# A nanobody against a Methanopyri RNA-binding protein

The surface this nanobody covers runs from a helix, across a short loop, onto neighboring β-strands. It belongs to an RNA-binding protein from Methanopyri, possibly just one domain of it. All structures and effects here come from computation, and none has been confirmed by experiment.

Target: MSEDDRLYDMVIPLGTPADVIAEVEKRCNVKLVQRKIETGSGGKTTVLAFRGTKEDLEEARKVLRELMERKVEELSGSRRSDRS

Starting nanobody: EVQLQESGGGLVQAGGSLRLSCAASGRTDDIYNMGWFRQAPGKEREFVAEIDVDIGLTYYADSVKGRFTISRDNAKNTVYLQMNSLKPEDTAVYYCAAFGLFSPEVIYWGQGTQVTVSS

The predicted pose of the binder on its target:
Amino acid sequence: MSEDDRLYDMVIPLGTPADVIAEVEKRCNVKLVQRKIETGSGGKTTVLAFRGTKEDLEEARKVLRELMERKVEELSGSRRSDRS
Amino acid sequence: EVQLQESGGGLVQAGGSLRLSCAASGRTDDIYNMGWFRQAPGKEREFVAEIDVDIGLTYYADSVKGRFTISRDNAKNTVYLQMNSLKPEDTAVYYCAAFGLFSPEVIYWGQGTQVTVSS
């Protein structure tokens, strides 16, 4: 196992639809994890993250953005066109 | 590695507006999202809003939808929070957050700016 197999966490924005999260985990070599993040003064906040190698997280980011752009277009009801 | 500088907090009457700003500097090329959290006395820090700095997708907590708007500048290293129709319940320290893709700090935090909404 090489040193380049180091794992990182990429935070997932709160409110990301669950079906988007599941699809990224299905399509990409990443794992959904829960992290507690220090906020200073001894406080913590909890976030969700994808855990993976650098290369796998780069792919997961691309897939997440693609799925989110598609989801936003669907929620708009009809295709927004470039009109002035 | 990443420094965040907030501004724009203050005292405002209920129903009023404030605009917060947060500028990121340092190694910002790995920042993929920026946003705002807030912490009221005696409560945990909570999510307010977030924006994808490259493609502009926005995310909001239900408690601020329709009243707050997050946006970014052309250079994608400054974000703004326009807060309209402010309520006493919005009183908190507002913290800028930046999310690093491969940073050992998963989230970079600003020092916070106080927003006080008086009725």

Numbering runs sequentially along each chain, with no antibody scheme, and substitutions are always in the binder. At the start, CDR2 lies against the target's helix around R61, R65 and M68, CDR1 meets its M10, V11 and P13, and CDR3 stretches from its K54 to I37. Framework residues cover the target's L14, T39 and T45.

## The helix arginines and the strand edge

The first mutant is D54→E/V106→N. In the binder, D54 forms salt bridges with the target's R61 and R65, while V106 rests on its I37. The pair improves predicted affinity, and both are carried forward. E54 keeps the salt bridges, and N106 hydrogen-bonds to the target's D9 backbone and R35. An amide plausibly suits this polar strand edge, though the longer acid may contribute too.

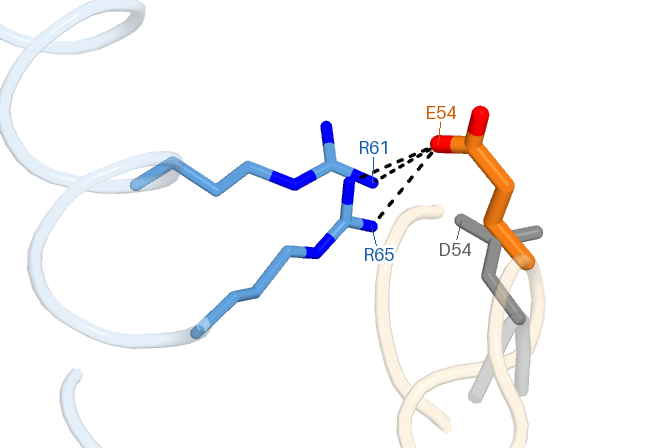
D54→E beside the target's R61 and R65, with the old side chain gray, the new one orange and target residues blue. In every panel, a dashed line is a polar contact in that particular model; a bond that most other predictions lack is treated as absent in the text.

In D30→G/I55→T, the aspartate has no stable contact and the isoleucine lies against the target's R65. If we introduce both, we see tighter predicted binding, so this becomes the best design so far. G30 makes no lasting contact either, and T55 stays on R65. The contacts do not explain the gain, although a small polar residue may suit these charged surroundings.

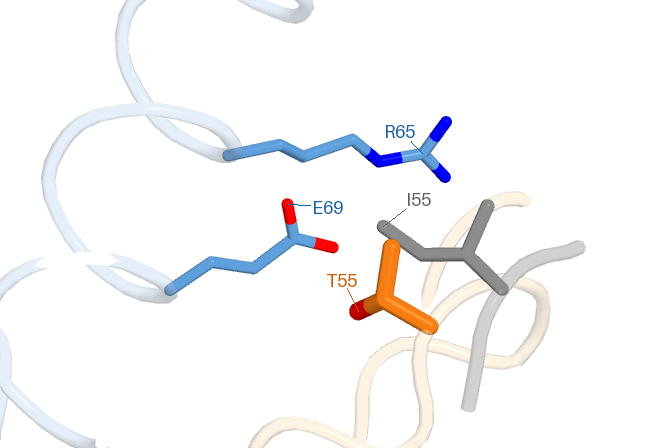
I55→T with the target's R65 and E69.

T55→Y/F99→Y alters residues touching the target's R65 and V11, respectively. This variant is one to drop, as it is predicted to bind far worse. Both tyrosines keep those partners, but the pose shifts and the binder's Y59 loses the target's P13. Either bulk at 55 or a hydroxyl beside hydrophobic V11 could be responsible.

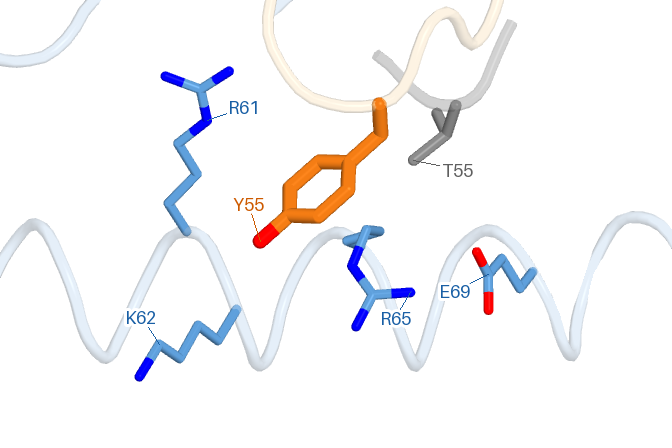
T55→Y with the target's R61, K62, R65 and E69.

## The target's loop and the CDR3 patch

Next is Y59→F/L101→Q/F102→I. Y59 sits on the target's P13, T16 and M68, L101 on its M10, and F102 among its Y8, K54, L57 and E58. Together the substitutions greatly weaken predicted binding. No reliable pose emerges, so there are no new contacts to read, and any of the three could matter.

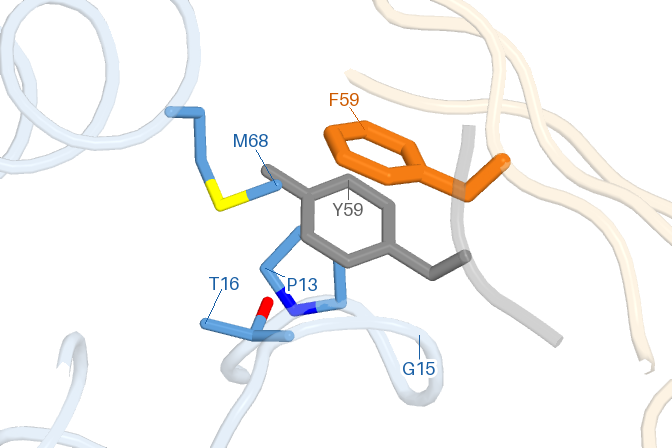
Y59→F with the target's P13, G15, T16 and M68.

D52→N/Y59→F changes the same tyrosine, along with an aspartate that pairs with the target's R65. Its predicted affinity is much lower than that of the best design so far. N52 loses the salt bridge, and F59 touches the target's G15 and M68 but no longer P13 or T16. The missing charge is a likely cost, though it cannot be separated from the missing hydroxyl.

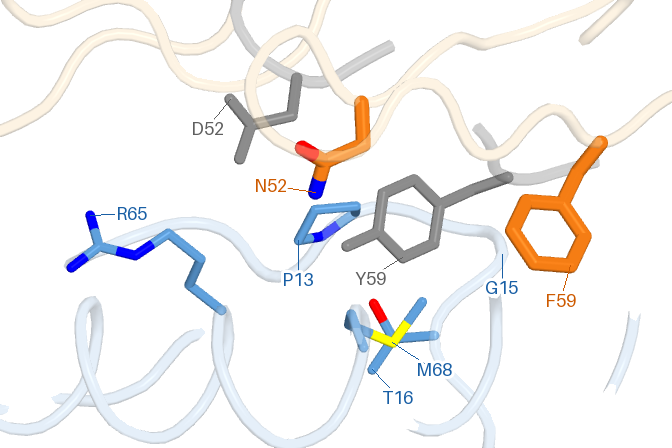
D52→N/Y59→F with the target's P13, G15, T16, R65 and M68.

L101→Y/F102→L replaces the leucine on the target's M10 and the ring between its Y8 and helix. Predicted affinity falls sharply. Y101 keeps M10 and hydrogen-bonds to the target's E58, but L102 reaches only K54, and the binder's N106 loses its bond to R35. The new hydrogen bond apparently cannot replace the packing lost.

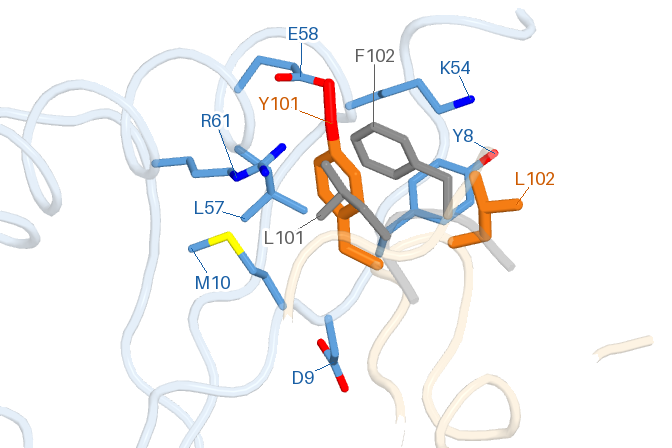
L101→Y/F102→L with the target's Y8, D9, M10, K54, L57, E58 and R61.

D52→G/F102→S shrinks both the acid facing the target's R65 and that same ring. With these introduced, the model shows far looser binding. Neither replacement holds any contact, so the loss probably reflects the missing salt bridge, the vacated patch, or both.

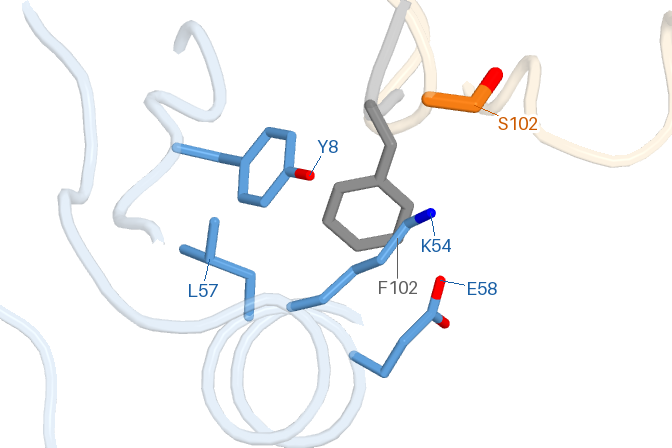
F102→S with the target's Y8, K54, L57 and E58.

## Side chains along the helix and strands

L57→I/L101→M/I107→V swaps hydrophobic residues lying, in turn, on the target's M68 and E69, its M10, and its I37. Predicted binding shows essentially no gain and no loss, and the mutant is not kept. All those contacts survive. I57 adds the target's R65 and M101 its R61, while the binder's F102 loses E58. Similar chemistry seems tolerated, unless opposing effects cancel.

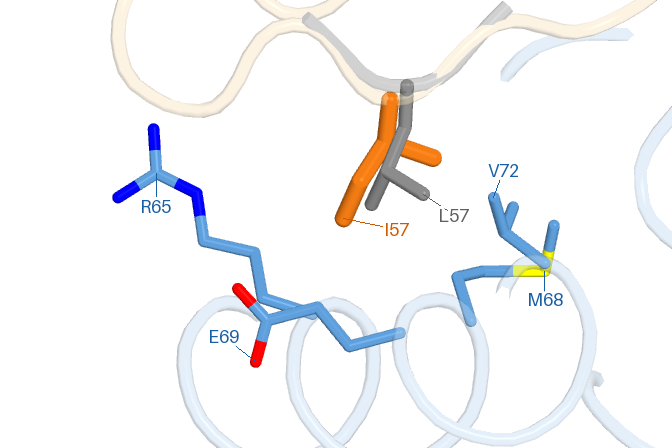
L57→I with the target's R65, M68, E69 and V72.

In E50→A/T55→Y, the original residues touch the target's P13 and R65. The combination markedly weakens predicted binding, and the complex cannot be modelled with confidence. Tyrosine at 55 has now accompanied two large losses, which casts suspicion on it, but each time another substitution came along.

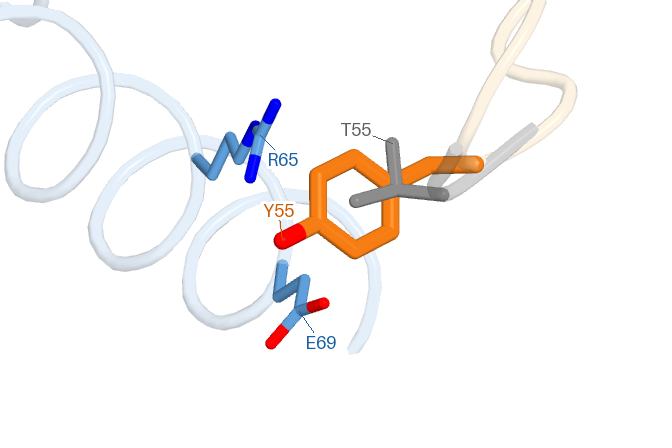
T55→Y with the target's R65 and E69.

Now take E54→D/N106→P/I107→V. Here E54 lies against the target's R65, N106 bonds to its D9 backbone and R35 while touching V11, and I107 meets its I37. Computed affinity is lower than for the best design so far. D54 forms a salt bridge with R65 and V107 keeps I37, but P106 retains only V11. Proline cannot donate hydrogen bonds, making it the likeliest cause.

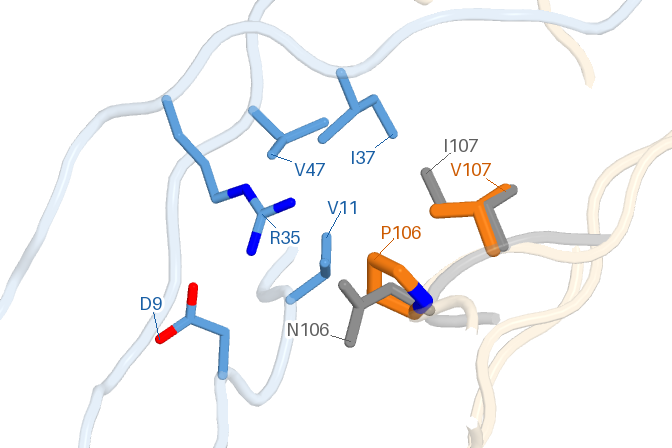
N106→P/I107→V with the target's D9, V11, R35, I37 and V47.

L57→V/I107→V shortens the side chains on the target's M68 and E69 and on its I37. Predicted affinity drops steeply. The valines keep the same partners, yet the pose shifts. Since V107 was also in the mutant that changed little, position 57 is the stronger suspect: valine may be too short to meet the helix without moving the binder.

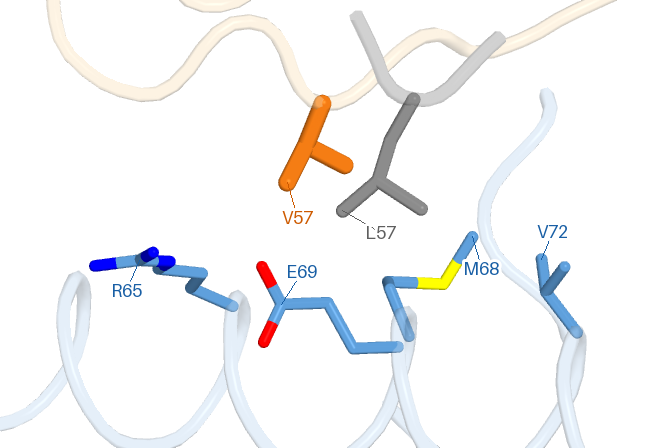
L57→V with the target's R65, M68, E69 and V72.

G100→V/S103→D/I107→V changes two CDR3 residues without persistent target contacts, plus the isoleucine on the target's I37. With all three introduced, predicted binding tightens, and this is now the best design so far. V100 and D103 still make no stable contact, and V107 stays on I37. The contacts offer no explanation, though replacing glycine might stiffen the loop.

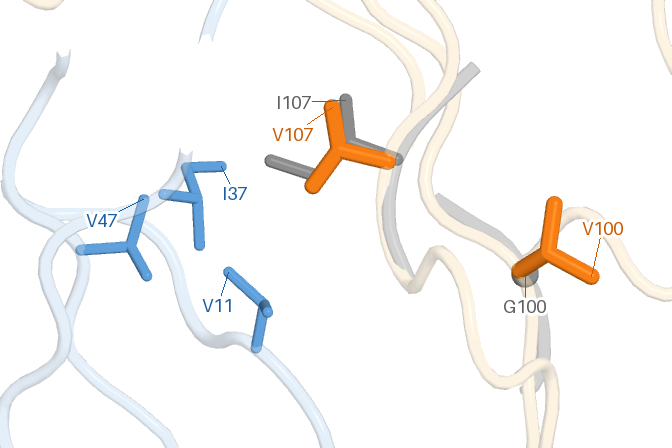
G100→V/I107→V with the target's V11, I37 and V47.

## Charges and hydrogen bonds across the interface

E54→R/T55→S replaces the acid bridging the target's R61 and R65, and the threonine on R65. This one is discarded, with far worse predicted binding. S55 still touches R65, but R54 puts a positive charge beside R61, and the binder's D52 loses its salt bridge too. Repulsion is the natural reading.

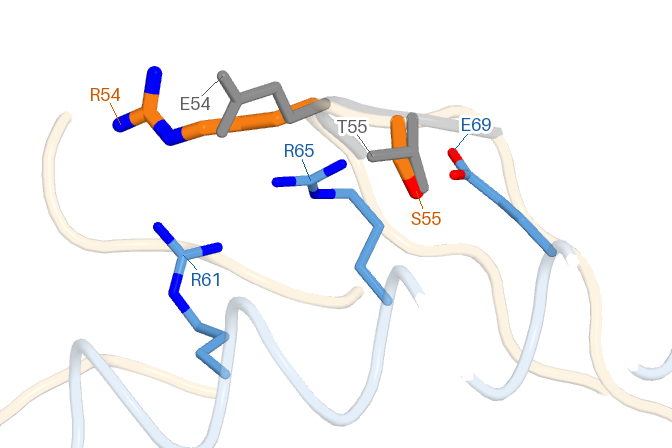
E54→R/T55→S with the target's R61, R65 and E69.

N106→A/V107→I revisits the asparagine bonded to the target's D9 backbone and R35, and the valine on its I37. The pair weakens predicted binding. A106 only grazes the strands, while I107 touches both V11 and I37, and the binder's P104 backbone picks up a bond to R35. As with proline, losing the amide's hydrogen bonds probably outweighs what remains.

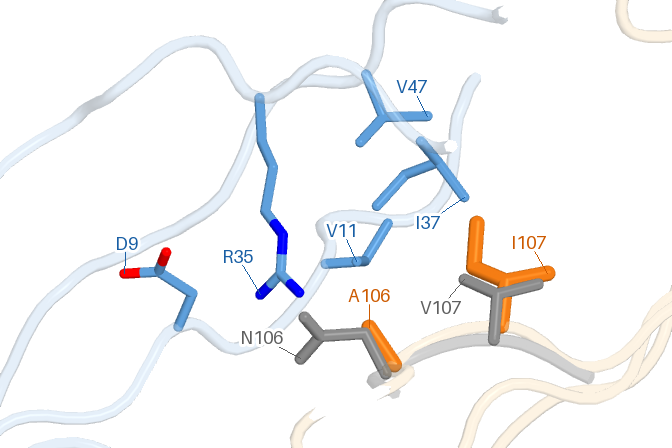
N106→A/V107→I with the target's D9, V11, R35, I37 and V47.

In Y32→V/T55→E, the tyrosine lies on the target's M10 and hydrogen-bonds to its V11 backbone, while the threonine touches R65. Modelled affinity is far below that of the best design so far. V32 gives up both interactions and touches R61 instead. E55 gains a salt bridge with R65 but sits near the target's E69, so repulsion may offset that gain.

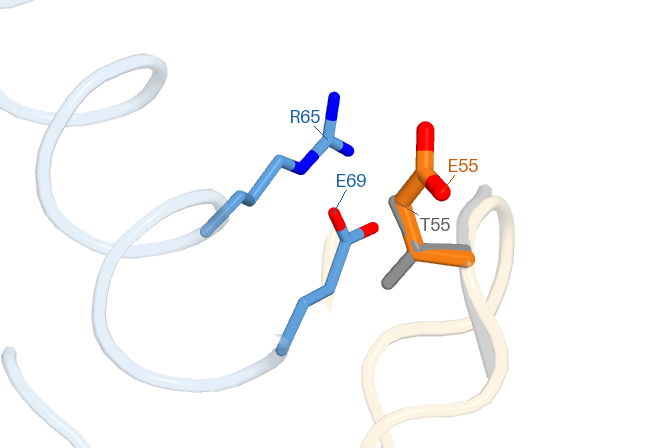
T55→E with the target's R65 and E69.

Y32→F/T58→K changes that tyrosine again, with a threonine that just brushes the target's M68. Predicted affinity suffers a large loss. F32 keeps M10 and adds R61 but cannot bond to the V11 backbone, and K58 makes no stable contact. Both replacements at 32 lose that bond, which points to the hydroxyl, although neither was tried alone.

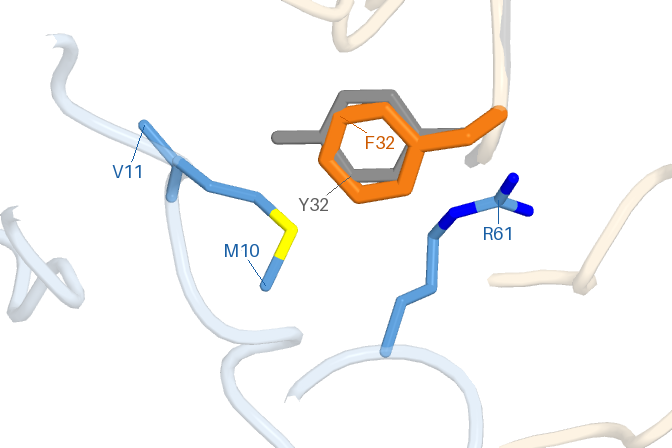
Y32→F with the target's M10, V11 and R61.

## What this surface asks of a binder

The best design overall carries D30→G/D54→E/I55→T/G100→V/S103→D/V106→N/I107→V. It is predicted to bind far better than the start, with a confidently modelled interface.

Final nanobody: EVQLQESGGGLVQAGGSLRLSCAASGRTDGIYNMGWFRQAPGKEREFVAEIDVETGLTYYADSVKGRFTISRDNAKNTVYLQMNSLKPEDTAVYYCAAFVLFDPENVYWGQGTQVTVSS

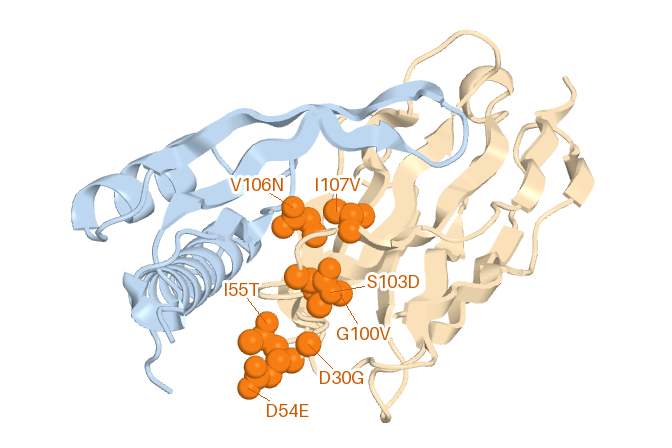
The final complex, with the target pale blue, the binder pale orange and side chains that differ from the start as orange spheres.

Because substitutions always came in groups, individual preferences are inferences. Along the helix, the predictions favor acids at binder positions 52 and 54 facing the target's R61 and R65, a compact threonine at 55, and leucine or isoleucine at 57 against the target's M68.

Near the target's strands and loop, they favor Y32 bonding to the V11 backbone, N106 bonding to the D9 backbone and R35, and Y59 lying across P13 and T16. The binder's hydrophobic contacts come from F99 on V11, leucine or methionine at 101 on M10, valine or isoleucine at 107 on I37, and F102 between Y8 and the helix. Its F47 and W109 extend the coverage from the framework.

The predictions argue against removing the CDR2 acids, placing a positive charge beside the target's arginines, putting tyrosine at 55, shortening 57 or 102, or giving up the hydroxyls at 32 and 59 or the amide at 106.